Researcher: What is the target, and where does the binder sit?

Modeller: It is a lysine-specific metallo-endopeptidase domain-containing protein from Tulosesus angulatus, or possibly one domain of it. The site combines a short strand, neighbouring helices and several loops. All structures and outcomes here are computed, and none rests on a binding measurement.

Researcher: The target sequence is: MPTLQALLILGSALLAASAPASNILTTGNANDTDGLRPASWPTFEQCEGDNRETIIAYAARDAQVLGKATRDYVKSLTGPTPRYTTWFGNYTPERHATVLKIFTAINTNDYLAYNYYCDCDVPGLPEDVVAYVYSWQYGMIHICPEFFRRNTTGRNTQAGTILHEATHYVNNGGGTEDWVSGTNNSLQLAIDDPDKAVDCAANYKYFAENTPFLD

The starting design, a 67-residue minibinder, is: LKIILLLIKPFKGADDDKNSKERIEKRLEEAEEALEELKEELKKDPDNKEIKEIIEAVEKRIKKLKK

Modelled complex:
């Protein structure tokens, strides 16, 4: 079992850590061949009881839908929009390419093939952590009790949490940092430092959730 | 065989993140320690392309964290 300090994964996370590419339908939308994956089901460790495996599986499916819709939106952009500017700040072609690269990478992820661990009893981990990943352990995600208290729709959602964590994997376009967390801090980061905003996992989550709605 | 490197990325989800600067400083310290360990591993296996790629990625991350 991984501990906060014990496990280091060298490079092979890019090649070997993911679940097999098997029969996963990532979105339920058959018109986008870029989004089609062989289906598979998550593996769960210590997630028995309280319907937690079902809750996680639905959140994973919702994250697939959210990720695909958001990647399609970003691909269609030719300039700034209120949605883009709000969460990523001043639009440049270089920043747009970064955001598109990250959303394109995570859109290839099969969240229904991830390995979900409901083990957050790690010394030194803050009590209010929602989920965590080790950025070099592609496809392994730890789900904490706070996750199950999060919204299913809107802002700060279960699906948004999975998408947020997926941006951290180095396998996904180099990974992201947690420069800030929370709505107000993420909005301010987009104003103050757009280069950090396009490197910040929270900003990707809020952009994808797009609540309240912006064009 | 391979050393497993963990760079933990906990997500809190709170709207009021009072410890962002302290967290980034800790992340920088962790990345610098990881880089040092990776360079020692590379000395043991100088032609390891995977270790070289990870070192490059960690160096890029350190540069971003110092901004």

After Asp17Ala, does the binder hold the target more or less avidly?

Modeller: Less avidly, the prediction says. Asp17, in a binder loop, hydrogen-bonds to the target's Ser181, including its backbone. Alanine's side chain cannot accept hydrogen bonds, so an anchor is probably lost, though the variant's placement is too uncertain to confirm that.

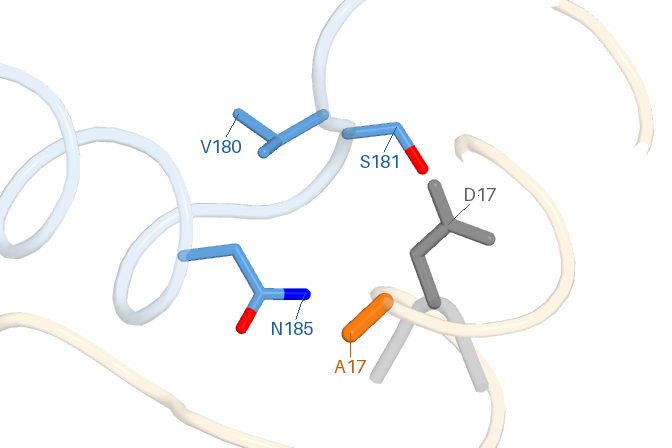
Asp17Ala laid onto the earlier pose near Ser181 and Asn185, with the old side chain gray, the new one orange and target residues blue. Here and below, any dashes link polar atoms that lie close in one sampled model; only those that persist from model to model count as bonds in the text.

Researcher: Does Ile24Tyr make a better binder than the working design?

Modeller: No, it is predicted to be poorer. Ile24, on the binder's second helix, rests against the target's Glu177 and Trp179. Tyrosine may be too bulky there, but no reliable pose emerges to show it.

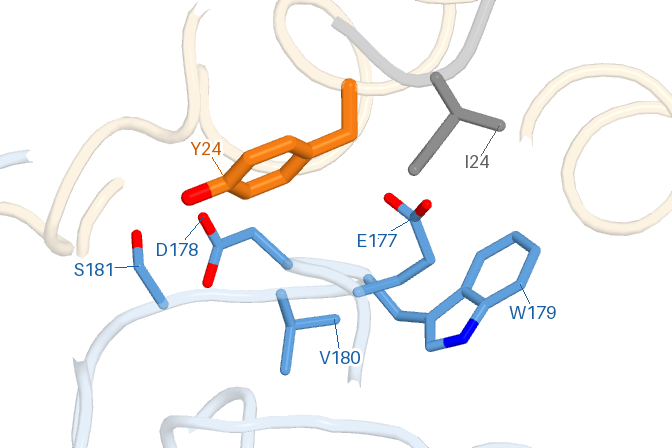
Ile24Tyr beside the target's Glu177 and Trp179.

Researcher: Suppose I claim that Arg23Asn improves on the working design. Do you agree?

Modeller: I disagree; it is expected to bind worse. Arg23, on that same helix, hydrogen-bonds to the backbone of the target's Asp178. Asparagine, probably too short, keeps no consistent contact. New interactions elsewhere, including a bond from the binder's Phe11 backbone to the target's Glu165, apparently do not compensate.

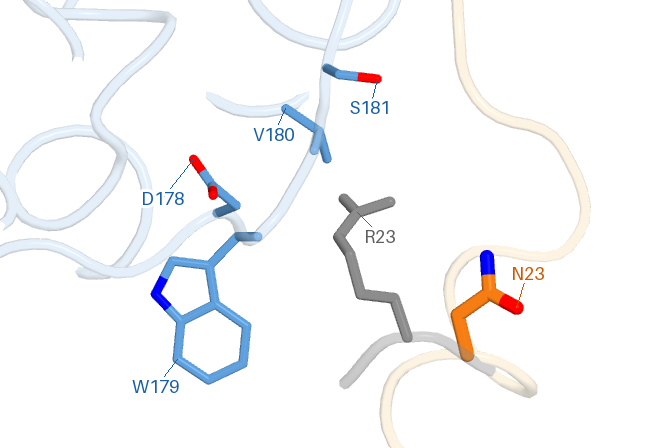
Arg23Asn near the target's Asp178 and Trp179.

Researcher: Is Arg23His an upgrade?

Modeller: No, a predicted downgrade, with no trustworthy pose. Like asparagine, histidine is shorter than arginine and largely uncharged, which suggests that reach or charge matters near the target's Asp178. The starting sequence remains the working design.

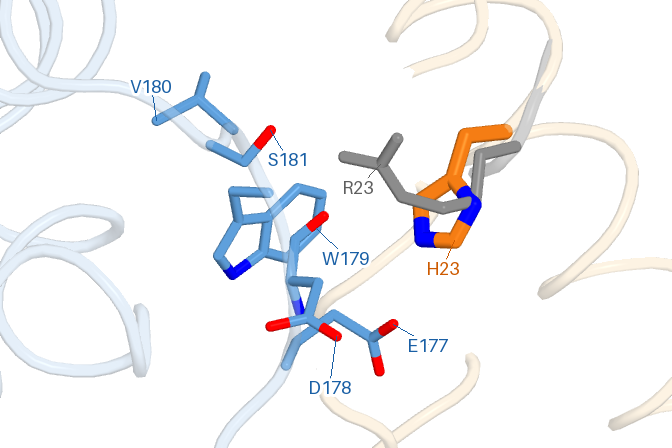
Arg23His laid onto the earlier pose near the target's Asp178 and Trp179.

Researcher: Is Lys9Tyr a gain or a loss for binding?

Modeller: A large predicted gain, and it enters the working design. Lys9, on the binder's strand, lies against the target's His168 and forms a salt bridge with Glu177. Tyrosine only grazes Asp178, and the binder's Arg61 also loses its bridge to Glu177. Meanwhile, the binder's Lys12 meets the target's Pro126, and Asp17 bonds to Asn185. The binder may settle better overall, but tyrosine's own contacts do not explain the gain.

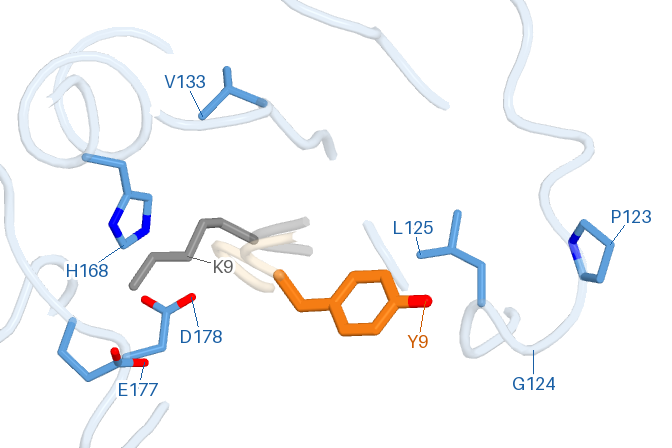
Lys9Tyr among the target's His168, Glu177 and Asp178.

Researcher: With Ile8Gln, is binding more or less avid?

Modeller: Far less avid, as modelled. Ile8, just before the binder's strand, only brushes the target's Val133 at this stage. Glutamine pairs its backbone with Val133 and hydrogen-bonds to His168, but the binder shifts. Its Phe11 leaves the target's Val130, and its Asp16 leaves Gly182. The new polar contacts seem to come at the expense of the wider fit.

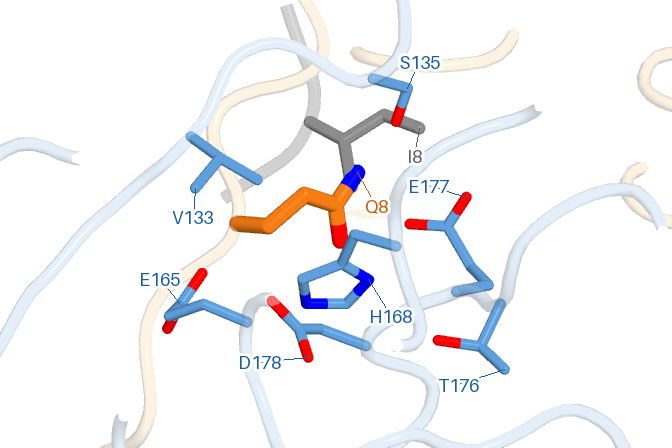
Ile8Gln near the target's Val133 and His168, with the old binder laid onto the new pose.

Researcher: Is the Phe11Arg version the better binder?

Modeller: No, it is predicted to be much poorer. The strand residue Phe11 packs against the target's Val130. Arginine instead meets Pro126 and forms a salt bridge with Asp128, while the binder moves and its Asp16 loses hold of Gly182 and Thr183. A charge pair appears a poor substitute for that hydrophobic packing.

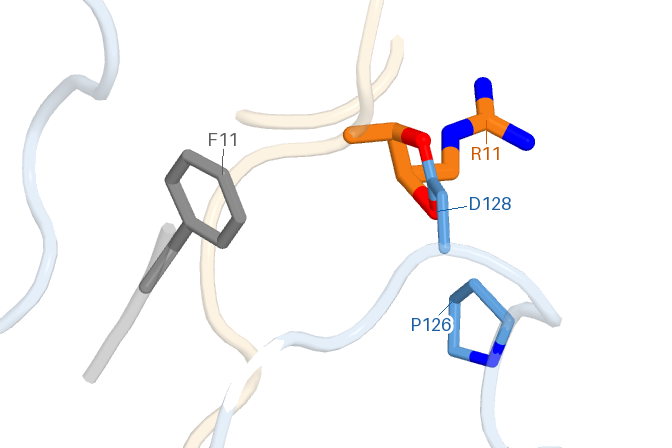
Phe11Arg near the target's Pro126 and Asp128, with the old binder laid onto the new pose.

Researcher: My next claim is that Lys67Gln beats the working design.

Modeller: I disagree; the two are computed to be about equal. Either side chain at the binder's C-terminus scarcely reaches the target's Lys196, so its charge probably matters little. Arg61 regains its bridge to the target's Glu177 without evident benefit. Lys67 stays.

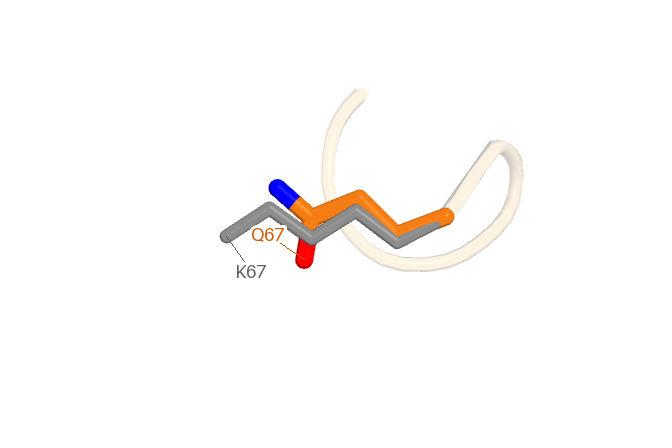
Lys67Gln, with no target residue close enough to be drawn.

Researcher: Does Glu50Tyr count as an upgrade?

Modeller: Yes, a predicted upgrade, and it is carried forward. Glu50, on the binder's third helix, has no lasting contact, whereas tyrosine lies against the target's Gly11. The pose changes too. The binder's Leu5, Arg61 and Lys64 engage the target's Val122, Glu177 and Gly175, respectively, while its Ile24 and Arg27 let go of Glu177. The benefit could come from the ring, the lost charge or the rearrangement.

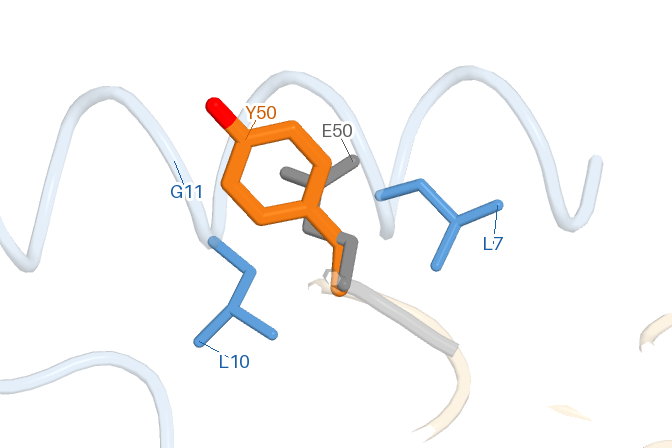
Glu50Tyr near the target's Leu10 and Gly11, with the old binder laid onto the new pose.

Researcher: Does binding gain or lose from Gly13Arg?

Modeller: The prediction is a heavy loss. Gly13, in the loop after the binder's strand, lightly touches the target's Val130 and Arg150. Arginine bridges to Asp128 and reaches Pro126 and Ser181, but the binder is displaced, and its Leu5, Ala14 and Lys64 lose contacts. The loop may need glycine's small size or flexibility.

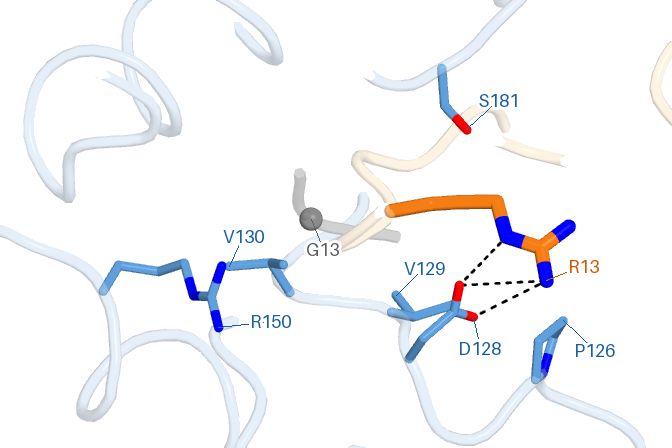
Gly13Arg among the target's Pro126, Asp128 and Ser181.

Researcher: After Phe11Leu, does the binder grip more or less avidly?

Modeller: Less avidly, by prediction. In the working design, Phe11 now sits among the target's Val130, Thr161, His164 and Lys205, with backbone bonds to Val130, Ala131 and Glu165. Leucine keeps all of these except Lys205, and contacts elsewhere are reshuffled. Taken with the arginine result, this suggests a pocket best filled by an aromatic ring.

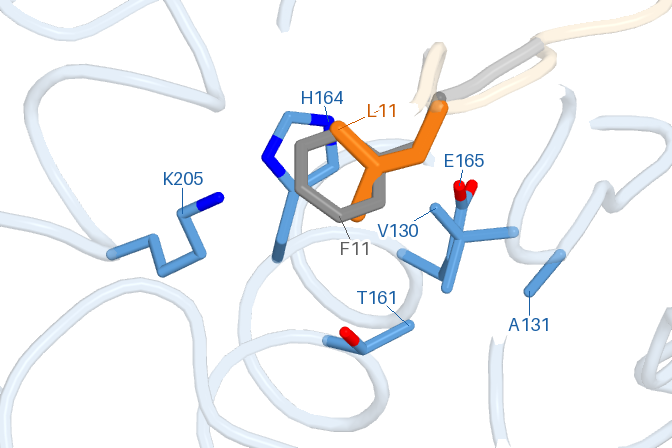
Phe11Leu among the target's Val130, Thr161, His164 and Lys205.

Researcher: Does Tyr50Ala give a better binder?

Modeller: No, they are on par in the prediction. Alanine gives up the contact with the target's Gly11 at no apparent cost. The earlier gain may therefore owe more to removing glutamate than to adding a ring. The working design keeps Tyr50.

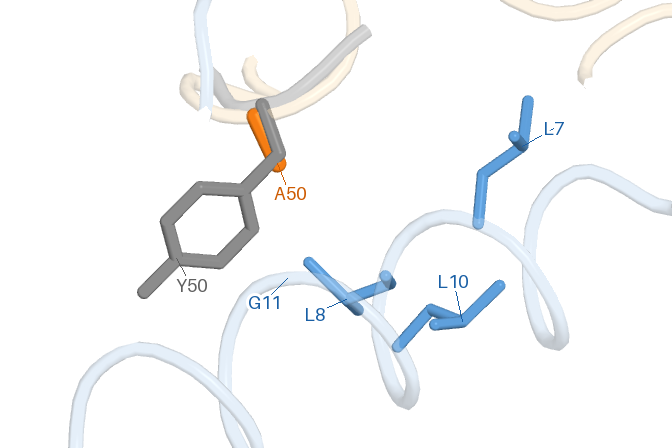
Tyr50Ala near the target's Leu10 and Gly11.

Researcher: Say I claim that Ile51Met binds better. Agree or disagree?

Modeller: Disagree; expected binding is about the same. In the current pose, neither side chain at this third-helix position holds a stable contact, which may explain the tolerance. The binder's Leu5 slips off the target's Val122 with little consequence. Ile51 is retained.

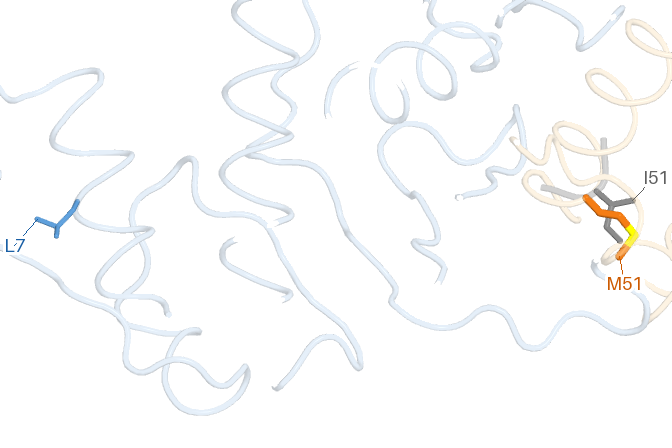
Ile51Met near the target's Leu7.

Researcher: And is Ile8Ala an upgrade?

Modeller: Yes, a modelled upgrade, so it joins the working design. Ile8 by now rests on the target's Tyr132 and Tyr134, and alanine touches both as well, so the contacts alone give no reason. Given glutamine's result, a small nonpolar residue may let this segment sit most comfortably.

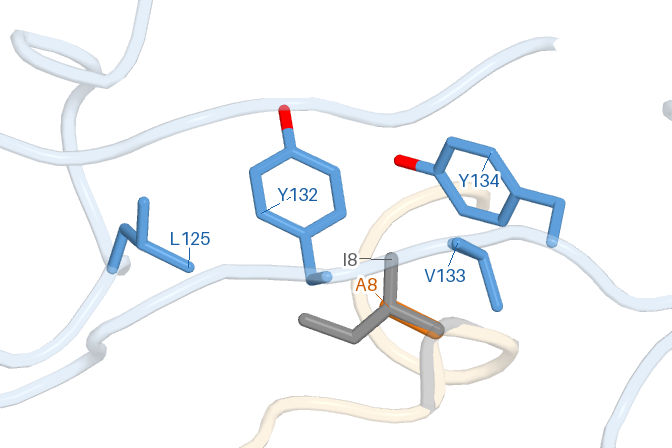
Ile8Ala beside the target's Tyr132 and Tyr134.

Researcher: In this updated design, is Gly13Arg a gain or a loss?

Modeller: A predicted loss, so glycine stays. Where glycine just skims the target's Val130, arginine forms a salt bridge with Glu146, touches Arg150 and pairs its backbone with Asp128. However, the binder's Lys12 loses its bridge to Asp128, and Asp15 and Asp17 lose backbone bonds to the target's Ser181. Again, arginine seems to disrupt more than it adds.

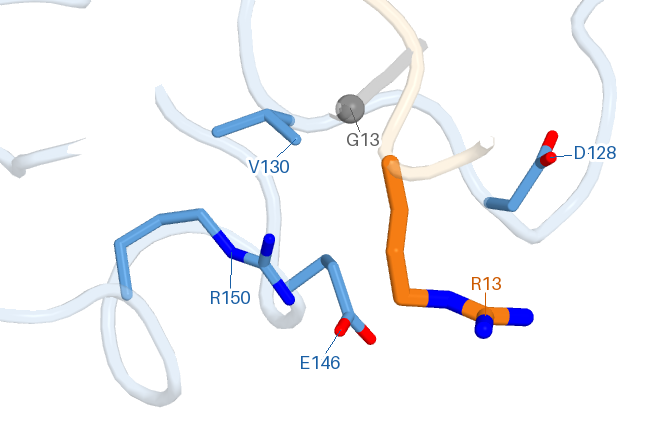
Gly13Arg among the target's Asp128, Glu146 and Arg150.

Researcher: Which design is best overall?

Modeller: The one carrying the mutations Ile8Ala, Lys9Tyr and Glu50Tyr. It is predicted to bind far better than the starting design, with a confidently modelled interface.

Its sequence is: LKIILLLAYPFKGADDDKNSKERIEKRLEEAEEALEELKEELKKDPDNKYIKEIIEAVEKRIKKLKK

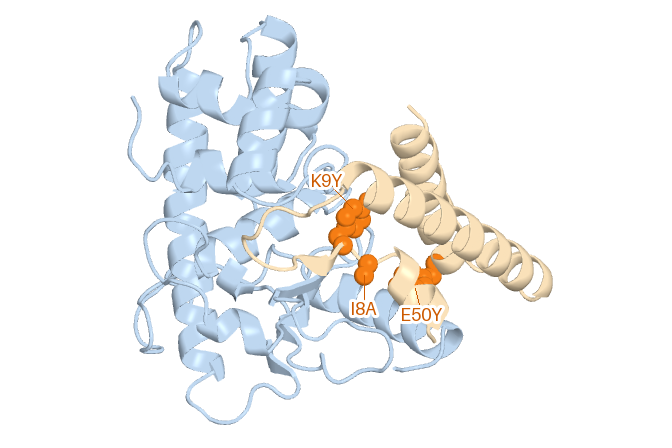
The final complex, with the target pale blue, the binder pale orange and side chains that differ from the start as orange spheres.

Researcher: What does this target want from a binder?

Modeller: The predictions favor a strand paired with the target's Val130, Ala131 and Val133. It carries phenylalanine at binder position 11 and tyrosine at 9, which in the final pose lies against the target's Ser135, His168 and Glu177. Small residues suit positions 8 and 13.

They also favor Asp17 bonding to the target's Ser181 and Asn185, the long Arg23 reaching the backbone of Asp178 and Trp179, and the compact Ile24 against Trp179. Position 50 does better uncharged, and its tyrosine ends up bonding to Trp136 and Gln137. Other final contacts go untested by mutation: the binder's Asp16 bonds to Thr183 through Asn185, its Ile4, Leu7 and Ile54 cover Trp136, and its Arg61 and Lys64 pair with Glu177 and Asp199.

The predictions argue against trimming Asp17 or Arg23, putting tyrosine at 24, replacing the ring at 11, or adding long polar side chains at 8 or 13, where new bonds come at the cost of established ones.